Biochemist: A helical isoleucine of the target meets both a leucine and a phenylalanine of the starting nanobody. The target is the UPF0235 protein C15orf40 homolog-like protein from Endopterygota.

Target sequence: MSKKAKSKSTQKEKEVVTKEEEGPITLNKSKNIIISVLAKPGAKQNAITGINSDGVGVQINAPPSEGEANTELVKYMASVLGLRKSDVTLDRGFKSRNKVLKIQGSITLEEVRRKLLNEIQNT

Starting nanobody: QLQLVESGGGLVQAGGSLRLSCTASGSTNGIGWFRQGPGKEREFVAVIFAFFGFTYYVDSVKGRFTISRDNAKNTLYLQMNSLKSEDTAVYYCAALNNFGPPANFYWGKGTRVTVSS

Folding the sequences together gives this model.
């Protein structure tokens, strides 16, 4: 994996000026992929409704009960990412709309970002 | 009613450059570019967030495309360098929803980019 066709030294300068290491879909200090979620239960269907600096907006087809909403959130996000439910963990925010998911499956940060952004409703 | 108007598309030879612009009728928090190539589903290209902005790019455009914005003009830019034939698509500007029901994801009408070899 480390031996792609050619390693070029010059392509890294452009990434230094961007803040790709920040935002609601990023790595923590332990290099785990984390997703900051702004959850809204009680919806008629699961959807990713947007993204901003505070989080990924997710509406959830489950009652606003903590257990039901959290279970459905994990199930939905695993489905969007093509992962098993066991690969998606609710790390923080069990009683809050501001939740943090940890992603442990065989998936890259860039693929997580791509799948979530492409899932944004209105496509 | 937020309105988005894209411009700057056109025909360009492979290896060339174009700059796309998107003017918004009001303030946006997150805003970005998506594209739809012939026979393909619409895909994410680049997004930039609000005042202290961070950016995400799809892998295929990293190092070649740069997203930026001019908040005074409510204008989003996509600088596209080293264009390839697979970059041929209709490019859409999109304002990312602030999470209210109903979902308020706004799209422009698109601007066509054709990259000839």
């Amino acid at each position: 994996m480390s031996k792609k066709a050619k390693s070029k030294s010059t392509q890294k300068e452009k990434e230094v000026v961007t803040k790709e290491e920040e935002g609601p879909i990023t790595l923590n200090k332990s290099k785990n992929i984390i997703i900051s979620v702004l959850a809204k239960p009680g919806a008629k269907q699961n959807a990713i409704t947007g993204i901003n600096s505070d989080g990924v907006g997710v509406q959830i087809n489950a009652p606003p009960s903590e257990g039901e909403a959290n279970t459905e959130l994990v199930k939905y996000m695993a489905s969007v990412l093509g992962l098993r439910k066991s690969d998606v963990t609710l790390d923080r925010g069990f009683k809050s709309r501001n939740k943090v998911l940890k992603i442990q499956g065989s998936i890259t940060l860039e693929e997580v970002r791509r799948k979530l952004l492409n899932e944004i409703q209105n496509t | 009613q937020l309105q988005l108007v894209e411009s700057g598309g056109g025909l360009v030879q492979a290896g060339g450059s174009l700059r796309l612009s998107c003017t918004a009728s009001g303030s946006t928090n997150g805003i970005g570019w998506f594209r739809q190539g012939p026979g393909k589903e619409r895909e994410f290209v680049a997004v930039i967030f609000a005042f202290f902005g961070f950016t995400y790019y799809v892998d295929s455009v990293k190092g070649r495309f740069t997203i930026s914005r001019d908040n005074a003009k409510n204008t989003l830019y996509l600088q596209m360098n080293s264009l390839k034939s697979e970059d041929t698509a209709v490019y859409y500007c999109a304002a990312l929803n602030n999470f209210g029901p109903p979902a308020n994801f706004y799209w422009g009408k698109g601007t066509r980019v054709t990259v000839s070899s």

Structural biologist: Structures and outcomes here are all computed, not measured, with each verdict reflecting how a prediction model rates the interface. Numbering runs sequentially along each chain, without an antibody scheme. Each candidate is built on and compared with the incumbent, the best design so far.

Biochemist: What comes of F52Y with N97D? Neither binder residue has a steady target contact.

Structural biologist: The pair is predicted to destabilize the complex. The model cannot place the nanobody reliably, and the contacts don't explain why.

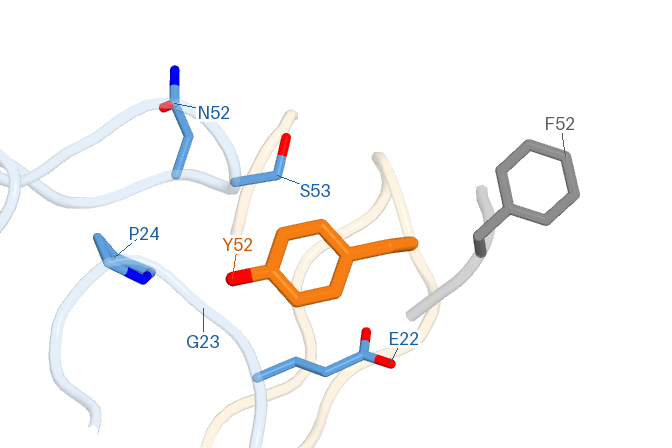
F52Y near target E22, G23 and S53, with the old side chain gray, the new one orange and target residues blue. Each close-up shows one of several predicted models, with close polar atoms joined by dashes; the description keeps to bonds found in a majority of the models.

Biochemist: Binder F54 rests against target loop residues E22, G23, P24 and S53. What about F54P?

Structural biologist: That candidate is less likely to bind, by the model, and has no dependable pose. Proline probably covers these loops poorly and may distort the binder's backbone.

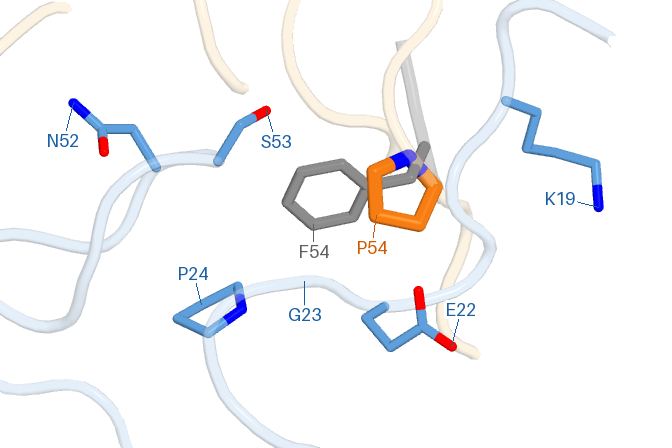
F54P beside target E22, G23, P24 and S53.

Biochemist: And Y56Q with L96M? Binder Y56 hydrogen-bonds to the target's I25 backbone and lies against I25 and R113, while L96 touches target I120.

Structural biologist: Together they are predicted to destabilize the complex, leaving its arrangement uncertain. Losing the tyrosine's combined packing and hydrogen bond is a plausible cause, though the methionine could contribute.

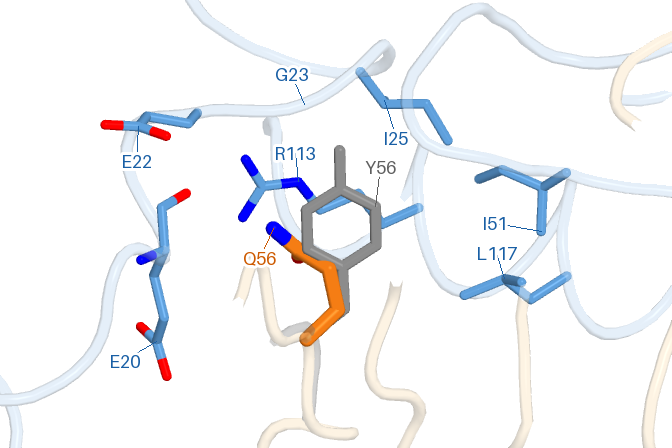
Y56Q near target I25 and R113.

Biochemist: How about F54T, at that loop contact, with P101Q, where the proline has no consistent partner?

Structural biologist: Binding is less likely, by the model, and no clear pose emerges. Threonine may be too small to cover the loops, but its effect cannot be separated from the loss of proline.

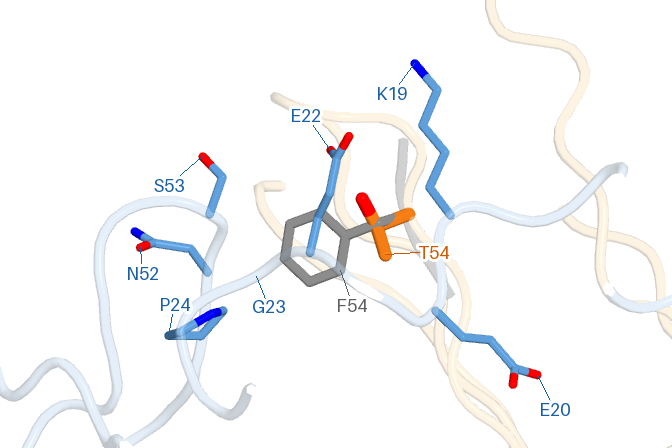
F54T beside target E22, G23, P24 and S53.

Biochemist: Take F99Y with F105V. Binder F99 makes no steady contact, and F105 leans on target I120.

Structural biologist: These are predicted to stabilize the complex greatly, and both enter the new incumbent. Y99 grazes target N52, and V105 keeps the I120 contact. Binder F34 and V47 now meet target L117, and binder V58 meets R114. Perhaps the smaller valine lets the nanobody settle against the helix, although either substitution could be responsible.

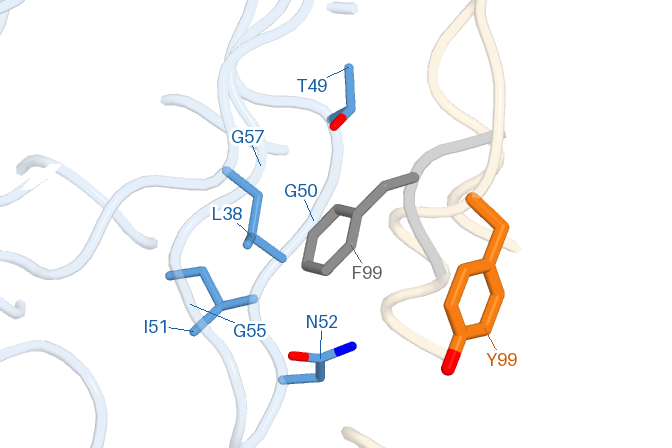
F99Y near target G50, I51 and N52.

Biochemist: What if V105A shortens that side chain against target I120?

Structural biologist: The candidate is far less likely to bind, by the model, and loses its defined pose. Phenylalanine and valine both reach I120, so alanine probably falls short and leaves a hydrophobic gap.

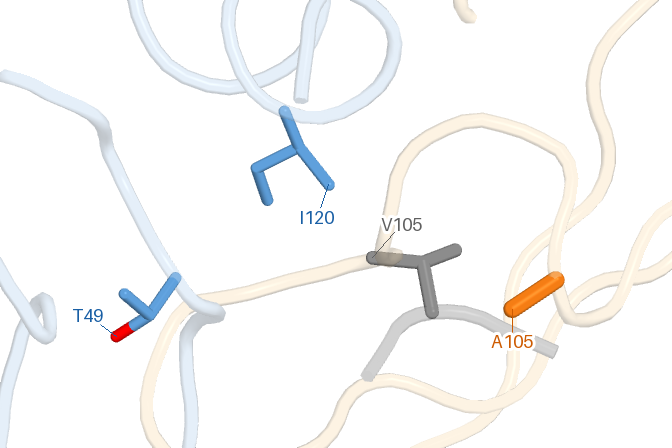
V105A near target T49 and I120.

Biochemist: Binder Y99 and P102 only brush target N52 and Q59, respectively. What do Y99Q and P102L do?

Structural biologist: They are predicted to destabilize the complex severely, with no reliable placement. Such light contacts hardly explain it; the ring or the proline may help shape the binder's loop.

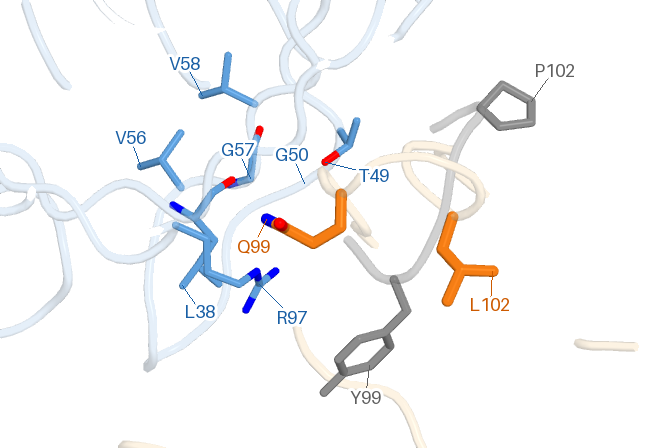
Y99Q and P102L near target T49, G50 and G57.

Biochemist: And F52G, removing a ring with no regular target partner?

Structural biologist: By the model, this one is more likely to bind, so it becomes the incumbent. G52 just reaches target E22, while binder N29 gains a hydrogen bond to the target's S53 backbone and binder N98 meets target N52. Less bulk or more backbone freedom may let the neighboring loops fit better, and the earlier tyrosine offers neither.

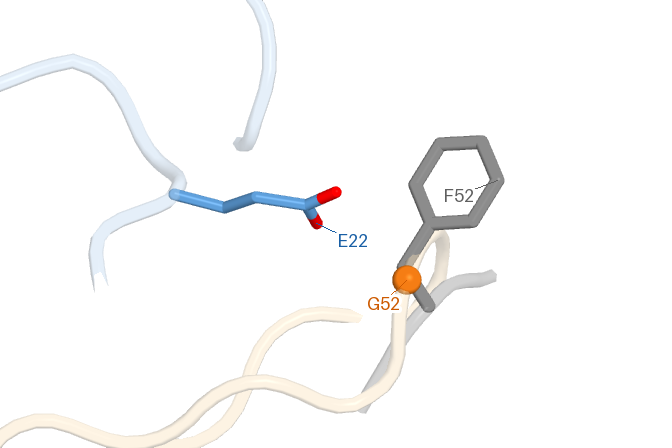
F52G beside target E22.

Biochemist: Binder Y99 now hydrogen-bonds to target N52, and N104 skims target T49. What about Y99L with N104D?

Structural biologist: A large destabilization is predicted, and the pose becomes uncertain. Leucine cannot make a side-chain hydrogen bond, and aspartate adds a charge, so either might be costly.

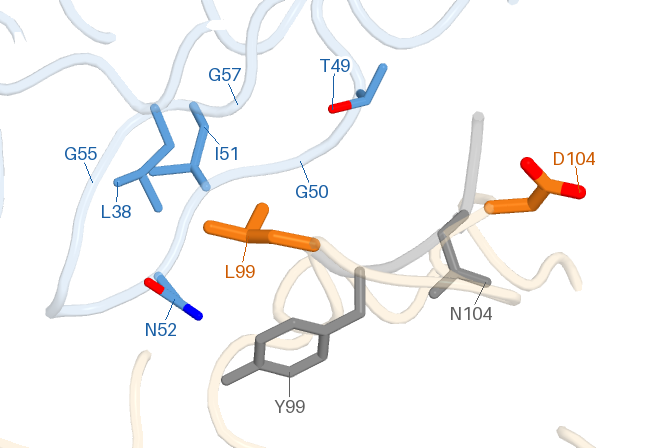
Y99L and N104D near target T49 and N52.

Biochemist: Consider F54R with Y56A. F54 still covers the target loops, and Y56 now bonds to the backbones of target E22 and I25 while touching I25 and R113.

Structural biologist: The model makes binding far less likely and finds no convincing arrangement. Alanine removes both ring and hydroxyl, which could be enough, but arginine may also suit the loops poorly.

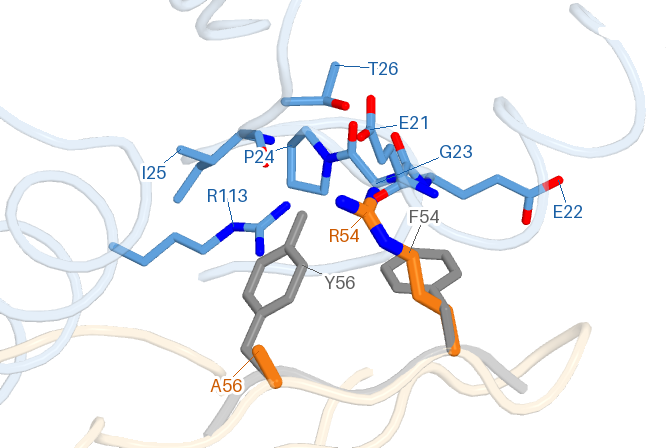
F54R and Y56A near target E22, P24, I25 and R113.

Biochemist: With those same contacts in play, how do F54M and Y56F fare?

Structural biologist: They too are predicted to destabilize the complex greatly, without a trustworthy pose. Phenylalanine keeps the ring but lacks the hydroxyl, suggesting that the bonds to the target backbone matter. The accompanying methionine prevents a firm conclusion.

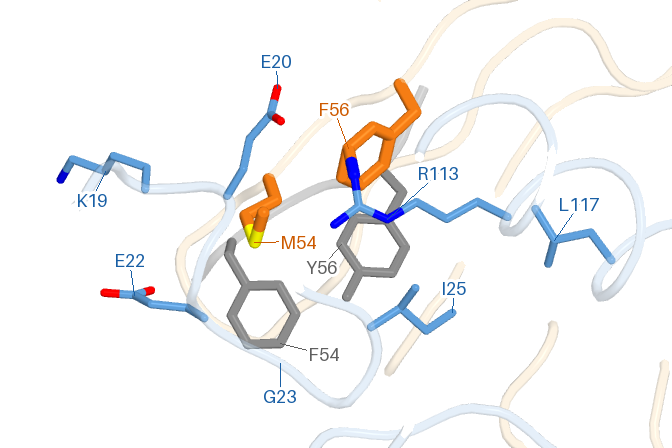
F54M and Y56F near target E22, G23, I25 and R113.

Biochemist: What about F54Y at the loops, plus L96F? Binder L96 contacts target I51 and I120 and shares a backbone-to-backbone hydrogen bond with I51.

Structural biologist: This pair is predicted to stabilize the complex, and both are carried forward. Y54 touches just E22 and G23, while F96 spans target G50, I51 and I120. Binder F34 loses its contact with L117, N98 its contact with G50, and R42 its backbone hydrogen bond to Q121. The larger F96 may fill the hydrophobic space between the isoleucines better, though its share isn't isolated.

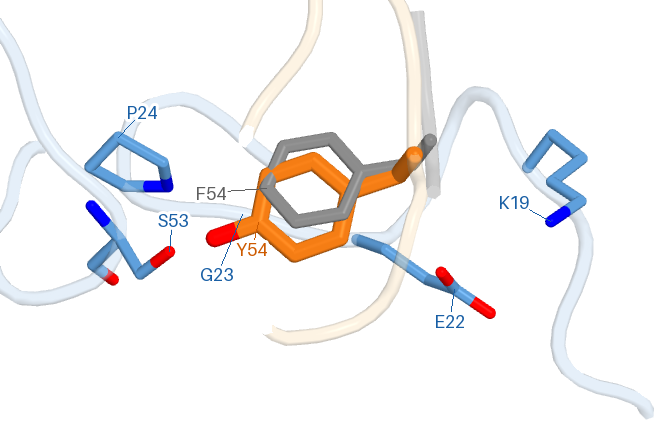
F54Y beside target E22, G23, P24 and S53.

Biochemist: Binder G100 has no lasting target contact. Does G100A matter?

Structural biologist: It is about as likely to bind, by the model, so the incumbent stays. Binder N98 regains target G50, but A100 finds no steady partner, so the added methyl seems simply tolerated.

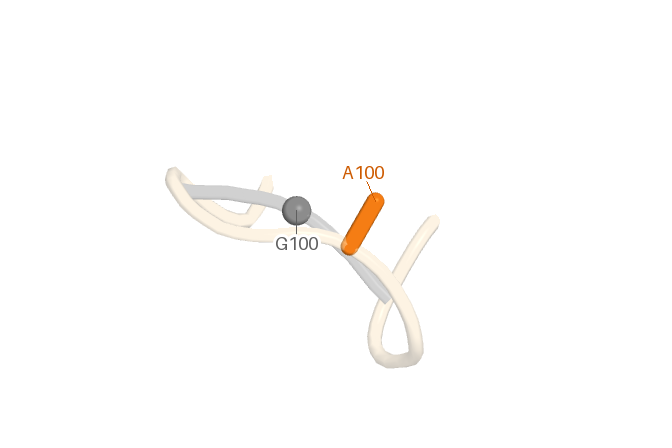
G100A, with no target residue close enough to be drawn.

Biochemist: And N104K, where the asparagine lightly touches target T49?

Structural biologist: That substitution is predicted to destabilize the complex. Lysine holds no steady contact, although binder R42 recovers its bond to target Q121. Losing so faint a touch is a thin explanation.

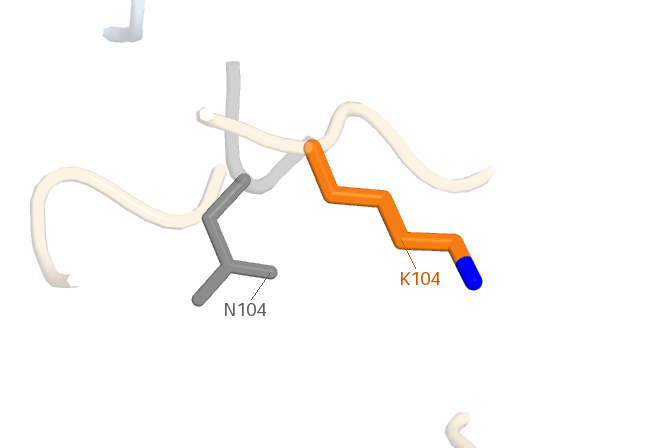
N104K, with no target residue near enough to show.

Biochemist: Suppose G30S comes with Y54I. Binder G30 grazes target I51 and N52, and Y54 lies on target E22 and G23.

Structural biologist: Predicted stability is essentially unchanged, and neither is kept. I54 holds both contacts, and S30 hydrogen-bonds to the I51 backbone. Binder F34, F49 and D59 gain interactions with target L117, S53 and E110, respectively, but binder N29 lets go of N52 and S53. Gains and losses may cancel.

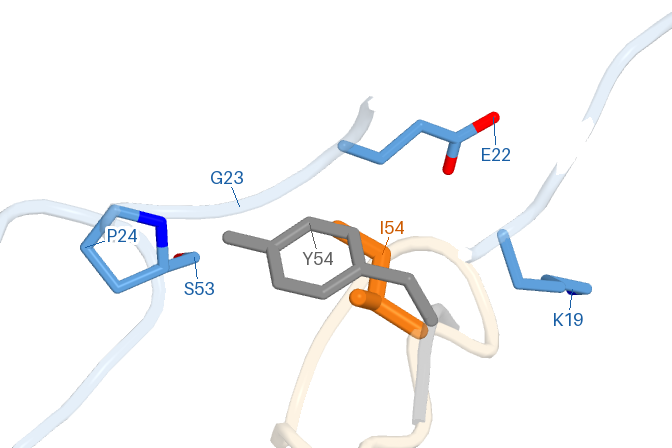
Y54I beside target E22 and G23.

Biochemist: Binder F49 sits against target P24, I51 and N52. What about F49L together with N104K, at the light T49 contact?

Structural biologist: The combination is less likely to bind, by the model. L49 keeps those partners, K104 has no steady one, and binder R42 again bonds to Q121. Binder N29 loses its N52 packing and S53 hydrogen bonds, which may contribute.

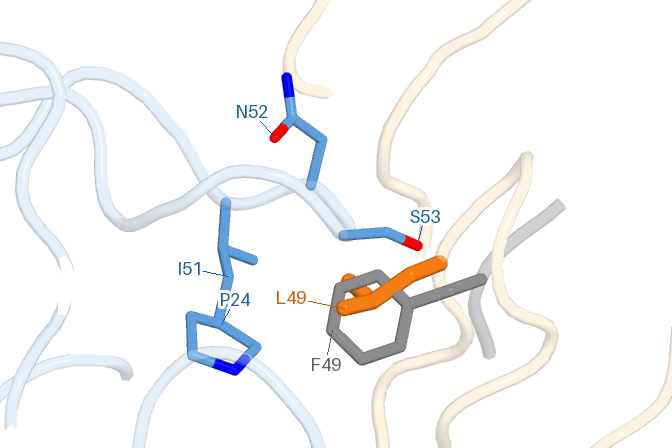
F49L near target P24, I51, N52 and S53.

Biochemist: And F49L alone, on that same patch?

Structural biologist: It is also predicted to destabilize the complex. L49 touches target P24, I51, N52 and S53, yet binder N29 and F51 lose their hydrogen bonds with S53. The phenylalanine ring probably helps position those neighbors.

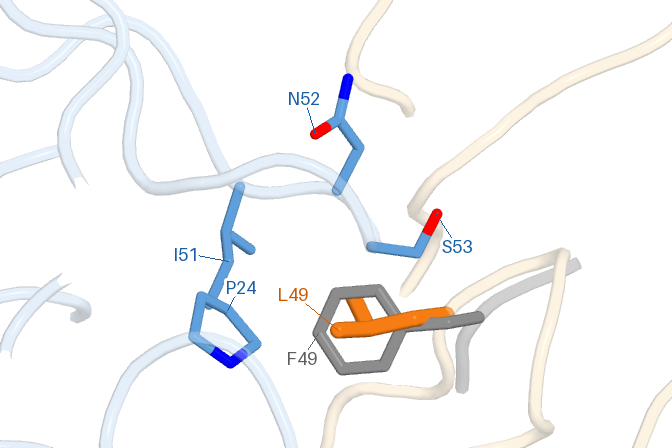
F49L alone, beside target P24, I51, N52 and S53.

Biochemist: Which design comes out best overall?

Structural biologist: The incumbent carrying F52G, F54Y, L96F, F99Y and F105V. It has a confidently modelled interface and is far more likely to bind than the start, by the model.

Final sequence: QLQLVESGGGLVQAGGSLRLSCTASGSTNGIGWFRQGPGKEREFVAVIFAFGGYTYYVDSVKGRFTISRDNAKNTLYLQMNSLKSEDTAVYYCAAFNNYGPPANVYWGKGTRVTVSS

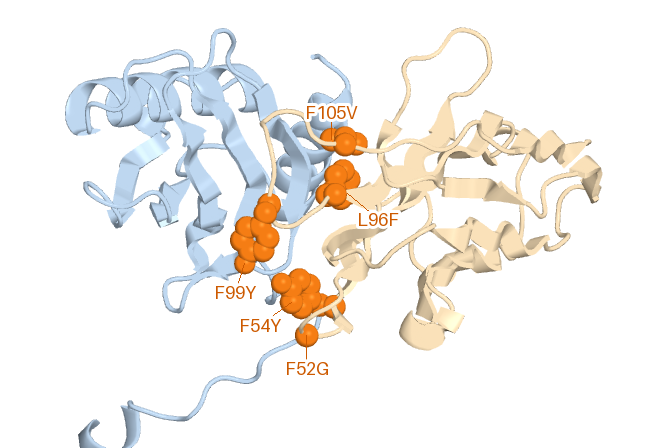
The whole final complex, with the target pale blue, the binder pale orange and side chains that differ from the start as orange spheres.

Biochemist: So what does this target want from a binder?

Structural biologist: The predictions favor hydrophobic cover over the target's helix and nearby strand: binder F44 and V47 on L117, F96 between I51 and I120, a medium-sized V105 on I120, and an aromatic F49 over P24, I51 and N52. They favor tyrosine at binder position 56, packing against the target while bonding to its E22 and I25 backbones, and tyrosine at 99. Position 54 appears to need a substantial uncharged side chain, not necessarily aromatic, while 52 does best as glycine. Around these, binder N29 and F51 hydrogen-bond with target S53, and K62 forms salt bridges with target E20 and E110.

The clearest things to avoid in the binder are proline at 54, alanine at 105, leucine at 49 and lysine at 104, each disfavored on its own. Replacing Y56 or Y99 also looks unfavorable, though that evidence, like the support for F96, comes only from paired substitutions.